Side-chain preferences of a minibinder against a DUF2789 domain-containing protein

The surface covered by the binder is a largely looped stretch of a DUF2789 domain-containing protein from Pseudomonadota, where exposed backbone lies between valine and phenylalanine side chains. The starting design, a helical minibinder of 85 residues, meets it with its first two helices. All structures here are predicted, and every binding outcome is computed from them rather than measured.

Target sequence: MEMHQHSMPDLFRQLGLDSSEESIRDFVNNHSGLVVGTALYEAFFWSPSQATFLKEAIEEDADWAEVVDQLDAMLRG

Starting binder sequence: SMLRQFIEKQFRNLERLIITYARNKLMTPEVVEQMFRVLDRLFDVLMEKIEESSVSEKEKEELRELVRSSHEATEELIIELPAAQ

This is the structural model for those sequences.
Amino acid sequence: MEMHQHSMPDLFRQLGLDSSEESIRDFVNNHSGLVVGTALYEAFFWSPSQATFLKEAIEEDADWAEVVDQLDAMLRG
Amino acid sequence: SMLRQFIEKQFRNLERLIITYARNKLMTPEVVEQMFRVLDRLFDVLMEKIEESSVSEKEKEELRELVRSSHEATEELIIELPAAQ
């Protein structure tokens, strides 16, 4: 059901970040290395609104949860 | 050992992000507090992984010392970097 599956660019736009492929790659490279024991939304480089969105997406919004999990994996390296 | 390399990578990754934030002048009191929480949780998780591992008790003690010294070094890094702002 692709109509309900958000893309990585969709996620970056939702977070208020530049969503081009180059910008996404740069973000991941610059923030890669999220350490074990820290949830994605607990990373210190998010704004409060970004962290809240990511937490709610994981806990309450199945439509976003898969792409947010993908971002988590990318940032853990 | 693989566990040792994993531990060292965690601390290297965290230190790199801390240094990046300091150089970009993003070290607010709130960010610093969160850095300490992340560091303390990392310590706890790594100590648990050491205890659950199948390595010898001698190696476990060596890894515990690595985690303790790395935790202390990272605390010093967080404290010292904001002072350079």

Each trial mutates the binder and is compared with the current lead, which is initially the starting design.

(1) Phenylalanine 6 is changed to valine and glutamine 34 to tyrosine. The predicted affinity of this variant comes out behind that of the current lead. In the lead, Phe6 rests on target Val36, while Gln34 lies against target Phe44 and hydrogen bonds to the backbone of target Glu42. The variant cannot be placed reliably, but valine may be too short and tyrosine too bulky to preserve these contacts.

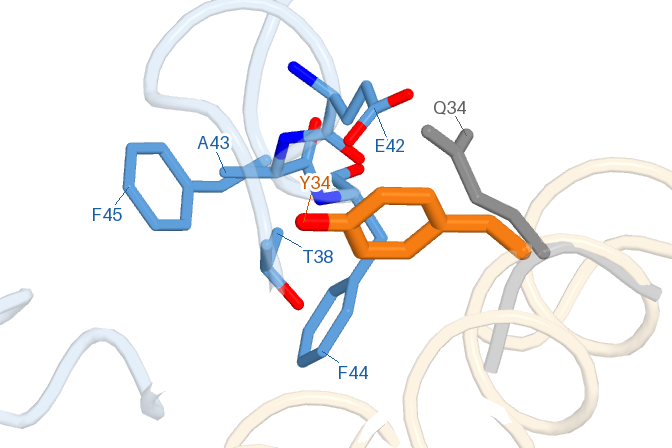
Glutamine 34 to tyrosine near target Glu42, Phe44 and Phe45, with the old side chain in gray, the new one in orange and target residues in blue. Only one of the repeated predictions is pictured each time, with dashes for its possible hydrogen bonds; a bond that most other predictions lack is treated as absent in the text.

(2) Glutamine 10 becomes isoleucine, glutamine 34 leucine and arginine 41 glutamine. Under these mutations, predicted binding is worse. Gln10, Gln34 and Arg41 hydrogen bond to the target backbone at Val36, Glu42 and Gly37 respectively, and Arg41 also forms a salt bridge with target Glu42. No dependable pose emerges, plausibly because the aliphatic replacements cannot make such bonds and glutamine lacks the charge of arginine.

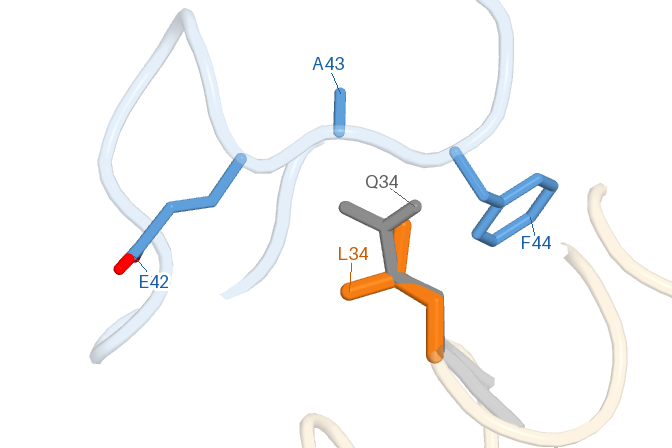
Glutamine 34 to leucine beside target Glu42, Ala43 and Phe44.

(3) Tyrosine 21 is mutated to phenylalanine, arginine 41 to asparagine and leucine 42 to histidine. The variant shows poorer predicted binding. Its position on the target is uncertain, so any explanation rests on chemistry. Phenylalanine lacks the hydroxyl that can bond to the backbone of target Phe45, asparagine cannot form the salt bridge, and histidine offers target Val35 a more polar neighbour than leucine does.

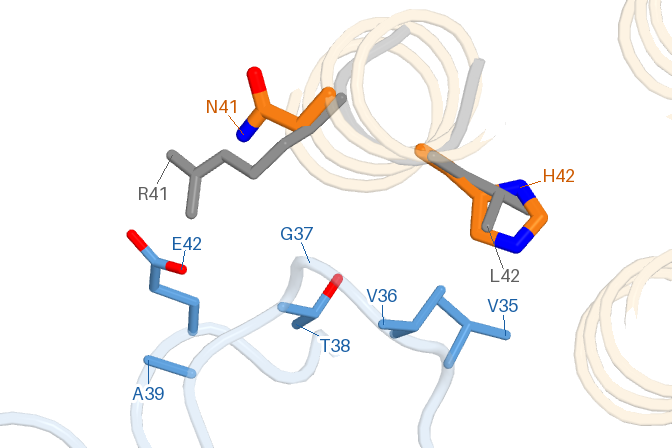
Arginine 41 to asparagine and leucine 42 to histidine, with target Val35, Gly37 and Glu42.

(4) Glutamine 10 and tyrosine 21 each become methionine. Set against the current lead, the computed affinity falls behind. Both original residues combine packing with a backbone hydrogen bond, Gln10 at target Val36 and Tyr21 at the pair formed by target Phe44 and Phe45. Methionine can pack, but it has neither a donor group nor a ring, which may be why no clear binding mode is found.

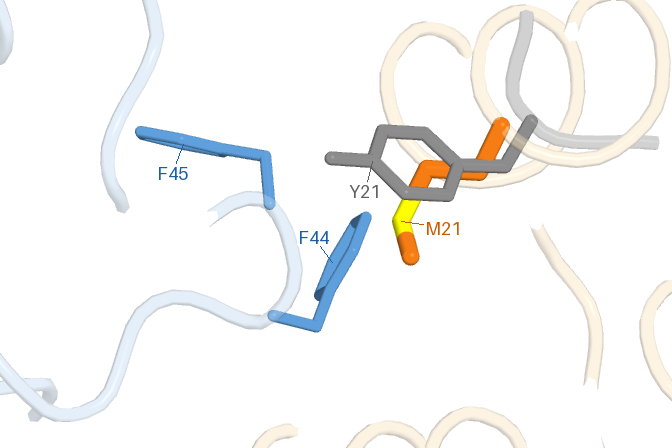
Tyrosine 21 to methionine next to target Phe44 and Phe45.

(5) Valine 38 is changed to phenylalanine and leucine 42 to glutamine. With this pair, predicted binding is essentially unaffected. Whereas Val38 only grazes the target, Phe38 reaches target Leu34, Val36 and Phe44, and position 42 moves from target Val35 to Val36. The binder shifts, so that its Lys9 and Asn13 hydrogen bond to target Asn29 and its Gln10 settles on target Gly33, while Phe6 and Gln10 lose hold of target Val36. Gains and losses appear to cancel, and the starting design remains the lead.

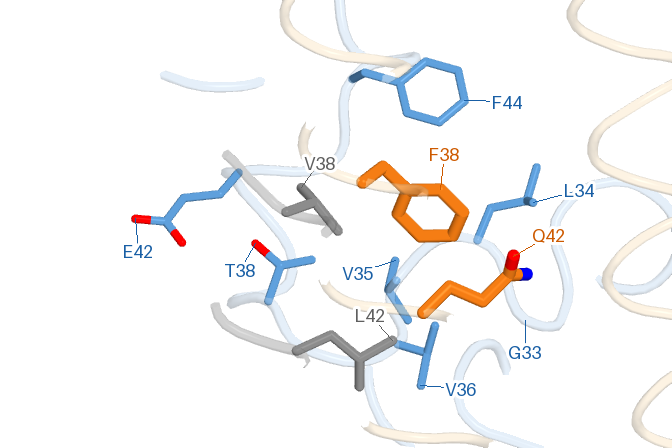
Valine 38 to phenylalanine and leucine 42 to glutamine among target Leu34, Val35, Val36 and Phe44.

(6) Valine 38 becomes glutamate and valine 45 isoleucine. This variant shows weaker modelled binding. Binder Val38 sits loosely by target Val35, Thr38 and Glu42, and binder Val45 lies against target Val36. The new pose is unresolved, although a carboxylate at position 38 could be repelled by target Glu42, and isoleucine could crowd target Val36.

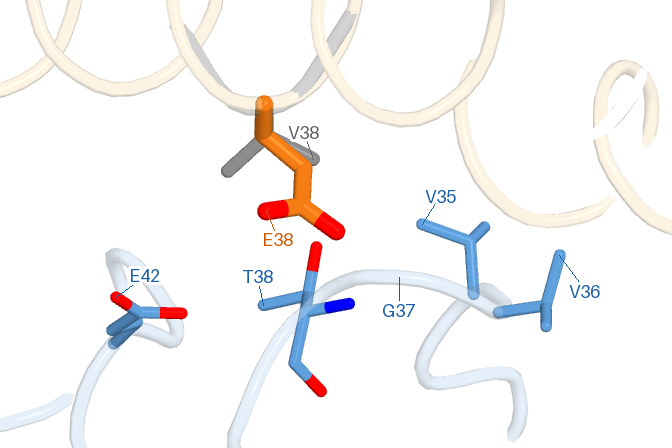
Valine 38 to glutamate near target Val35, Thr38 and Glu42.

(7) Lysine 9 is mutated to glutamate and glutamine 10 to histidine. The expected affinity is lower than that of the current lead. Lys9 merely brushes target Gly77, whereas Gln10 both packs against target Val36 and bonds to its backbone. The stiffer histidine may not reproduce that geometry, but without a trustworthy pose the charge reversal cannot be excluded as a cause.

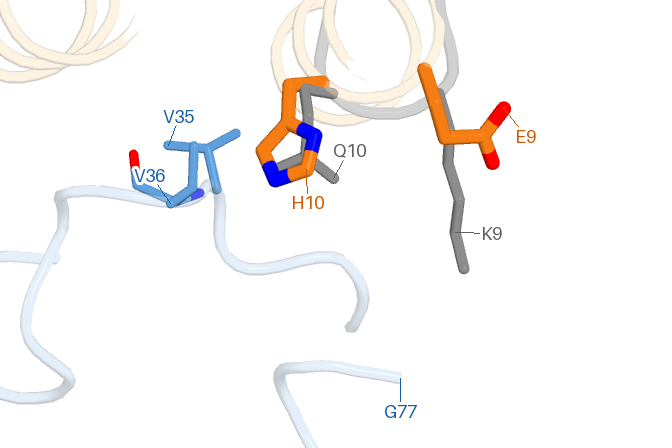
Lysine 9 to glutamate and glutamine 10 to histidine, with target Val35, Val36 and Gly77.

(8) Lysine 58 becomes glutamate and histidine 71 tyrosine. Under these mutations, predicted binding is better. Both positions belong to the third helix and make no persistent contact with the target before or after the change. Binder Tyr21 now packs against target His31, but the contacts do not explain how the distant mutations help. Both are carried forward in the new lead.

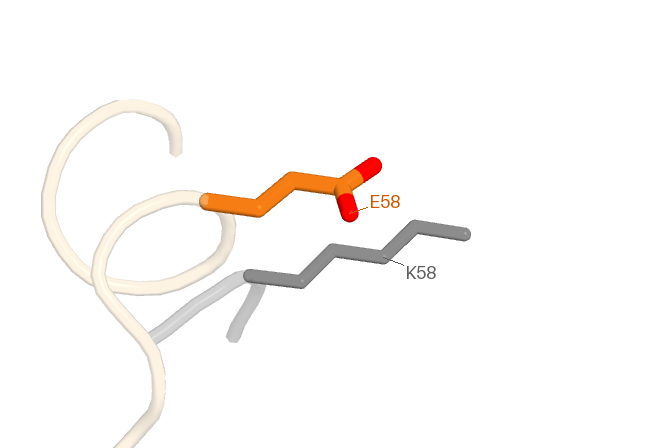
Lysine 58 to glutamate, with no target residue close enough to be drawn.

(9) Threonine 20 and threonine 74 are each changed to isoleucine. The variant shows poorer computed binding. Thr20 lies at the rim of the interface, only just reaching target Asn30, and Thr74 has no lasting contact from the third helix. A hydrophobic group may suit that polar rim badly, though the variant yields no settled pose in which to check.

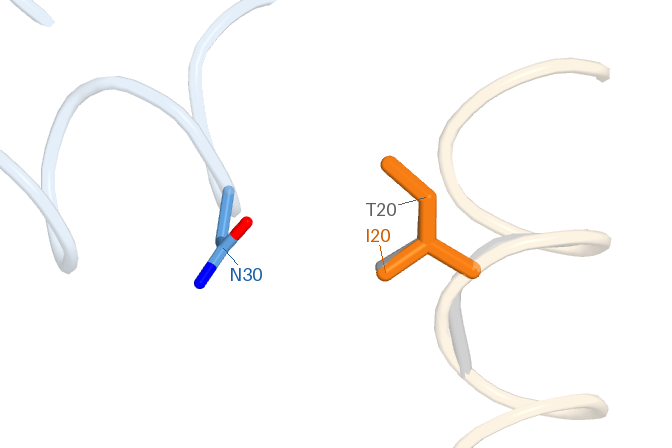
Threonine 20 to isoleucine beside target Asn30.

(10) Threonine 20 to isoleucine is combined with serine 69 to glutamate and serine 70 to alanine. The modelled affinity trails that of the current lead. Neither serine, both in the third helix, engages the target consistently, and the complex is again poorly defined. Suspicion falls on the isoleucine near target Asn30, which this trial shares with the previous one.

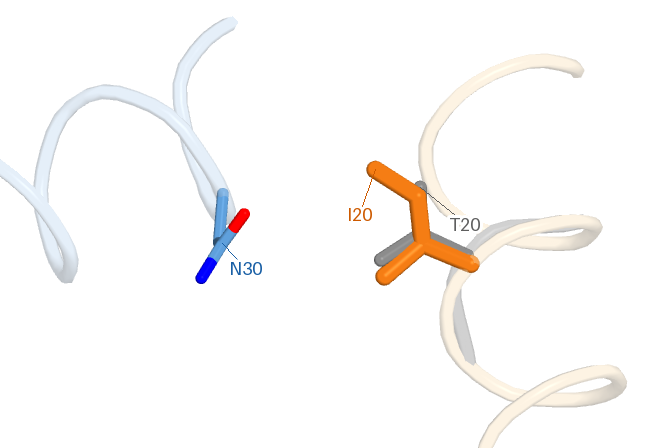
Threonine 20 to isoleucine, shown with target Asn30.

(11) Threonine 20 to isoleucine is paired with proline 29 to glutamate. With these mutations, binding is predicted to be worse. Binder Pro29, in the second helix, makes no stable contact with the target, and no reliable placement is obtained. Ile20 has now accompanied a decline with different partners, which suggests that it is unfavourable, although it has not been tested alone.

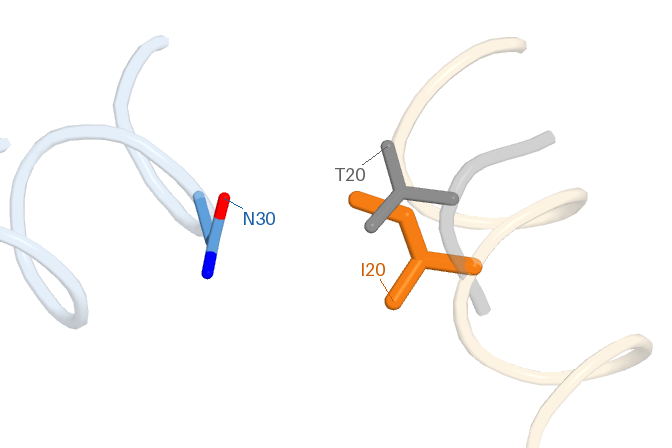
Threonine 20 to isoleucine and the neighbouring target residue Asn30.

(12) Arginine 16 becomes serine, tyrosine 21 arginine and leucine 42 isoleucine. The variant shows far poorer predicted binding. In the current lead, Arg16 hydrogen bonds to the backbone of target Ser32, Tyr21 bonds to target His31 and packs against it as well as Phe44 and Phe45, and Leu42 covers target Val35. No credible pose remains. Serine probably cannot span the gap, arginine puts a charge among aromatic rings, and the branching of isoleucine may disturb the fit.

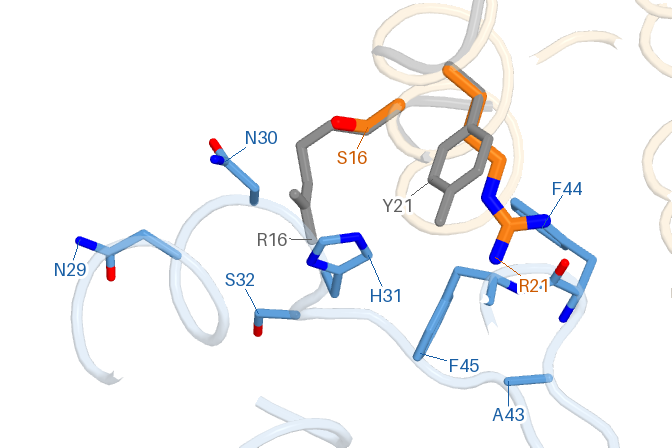
Tyrosine 21 to arginine and arginine 16 to serine, with target His31, Ser32, Phe44 and Phe45.

(13) Leucine 14 is changed to valine, leucine 17 to lysine and isoleucine 18 to alanine. The predicted affinity comes out far behind that of the current lead. Leu17 packs against target His31, Gly33 and Phe44, while Leu14 and Ile18 lightly flank the same phenylalanine. Shrinking the flanking residues and placing a charge between them may strip that ring of its cover, though the pose is too uncertain to confirm this.

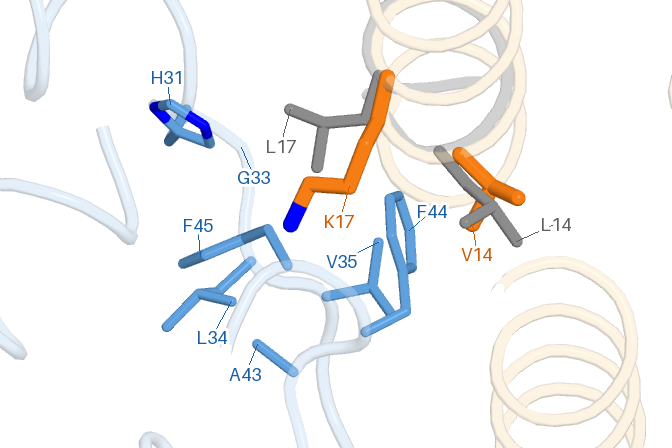
Leucine 17 to lysine and leucine 14 to valine near target His31, Gly33, Val35 and Phe44.

(14) Asparagine 13 becomes aspartate, leucine 17 valine and leucine 46 histidine. Under these mutations, modelled binding is much worse. Asn13 rests on target Gly33, Leu17 extends to target Phe44, and Leu46 just reaches target Val36. The variant has no well-defined placement. Aspartate may be repelled by the backbone carbonyls of the loop, and valine may be too short to fill the space leucine leaves.

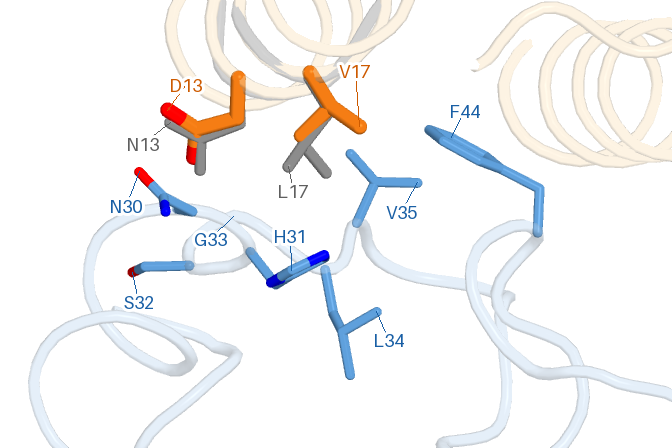
Leucine 17 to valine and asparagine 13 to aspartate beside target His31, Ser32, Gly33 and Phe44.

(15) Glutamine 10 is mutated to glutamate, arginine 12 to serine and leucine 17 to glutamine. The variant shows far better predicted binding. Gln17 still packs against target Phe44 and now hydrogen bonds to the backbone of target His31 and Ser32. Glu10 retains the contacts with target Val36 and adds packing on Val35, while position 12 stays clear of the target. Elsewhere, binder Ile18 closes on target Phe44, binder Gln34 regains its bond to the backbone of target Glu42, and binder Tyr21 no longer packs on target His31. A neutral amide with the reach to serve both ring and backbone is an attractive explanation, but Gln17 is not isolated. All three mutations enter the new lead.

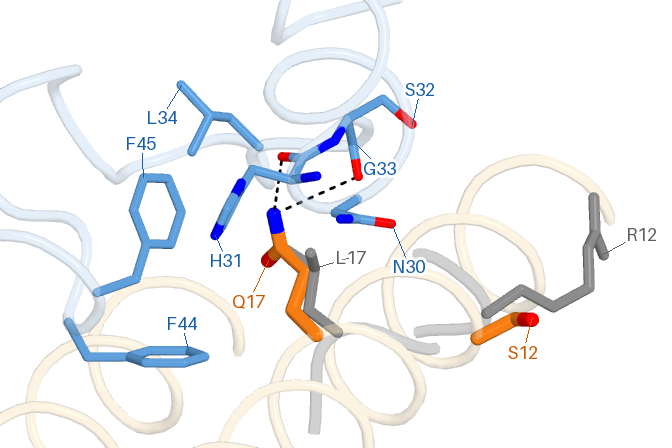
Leucine 17 to glutamine and arginine 12 to serine, with target His31, Ser32, Gly33 and Phe44.

(16) Leucine 14 becomes valine, tyrosine 21 alanine and methionine 35 arginine. Against the current lead, the computed affinity falls far behind. Tyr21 and Met35 both press on target Phe44, Tyr21 also covers target Phe45, and Leu14 lies close by. The prediction gives no firm pose, which is consistent with removing hydrophobic surface around these rings and introducing a charge.

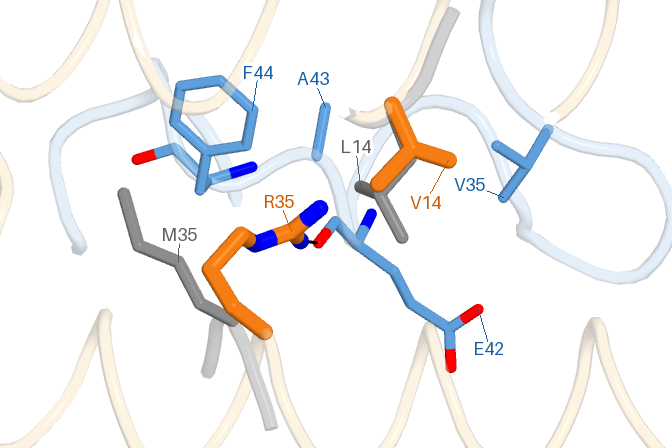
Methionine 35 to arginine and leucine 14 to valine near target Val35, Glu42 and Phe44.

(17) Glutamate 10 is returned to glutamine, and serine 70 is changed to alanine. With this pair, predicted binding is better. Gln10 keeps the packing and backbone bond at target Val36 but gives up target Val35. Binder Val31 joins the residues on target Phe44, and binder Gln34 loses its bond to target Glu42. Ala70 makes no steady contact. A neutral side chain may be easier to bury beside target Val36, or alanine may stabilise the third helix, and the trial cannot separate these effects. Both mutations are kept, so the earlier gain evidently does not depend on Glu10.

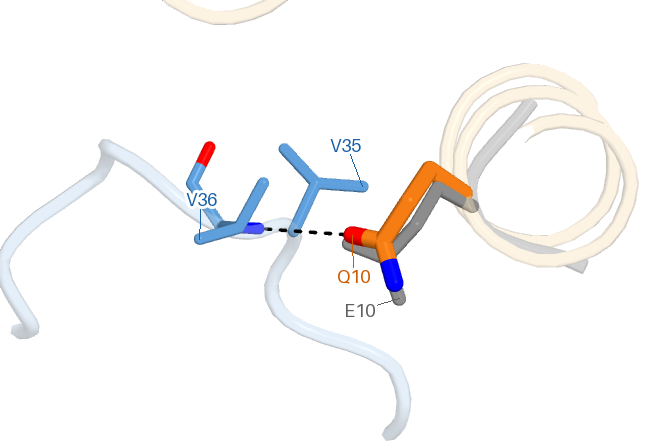
Glutamate 10 to glutamine beside target Val35 and Val36.

The design from trial 17 is the best overall, with a confidently modelled interface and far better predicted binding than the starting design. Its net mutations are arginine 12 to serine, leucine 17 to glutamine, lysine 58 to glutamate, serine 70 to alanine and histidine 71 to tyrosine. Of these, only position 17 contacts the target.

Final binder sequence: SMLRQFIEKQFSNLERQIITYARNKLMTPEVVEQMFRVLDRLFDVLMEKIEESSVSEEEKEELRELVRSAYEATEELIIELPAAQ

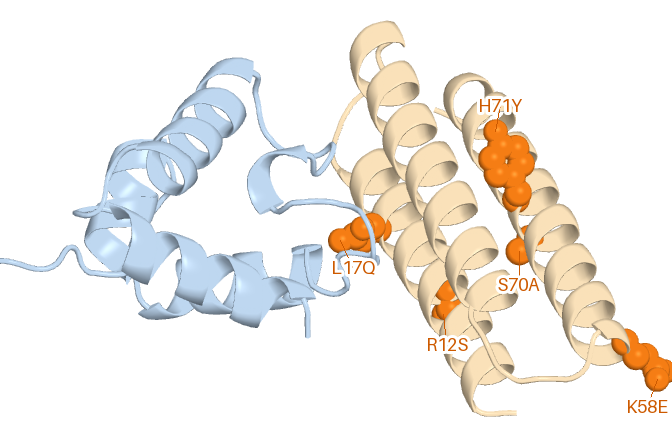
The whole final complex, with the target in pale blue, the binder in pale orange and the side chains that differ from the start as orange spheres.

The predictions favour a binder that covers the exposed hydrophobic side chains of this target while hydrogen bonding to the backbone between them. Target Phe44 is enclosed by binder Gln17, Ile18, Tyr21, Val31, Gln34 and Met35, with the tyrosine ring extending to target Phe45. Target Val35 and Val36 take nonpolar partners in binder Phe6, Leu42 and Val45. The loop backbone is served by long hydrogen-bond donors, namely binder Gln10 at target Val36, Arg16 at target Ser32, and Gln17 at target His31 and Ser32. Binder Asn13, Val38 and Arg41 complete the interface against target Gly33, Thr38 and Gly37 respectively.

Because every trial combines mutations, the cautions are inferences. The predictions argue against shortened or positively charged side chains around target Phe44, and against replacing binder Tyr21 or Arg41. They also disfavour isoleucine, methionine or histidine at binder position 10, isoleucine at position 20, and glutamate at position 38, near target Glu42.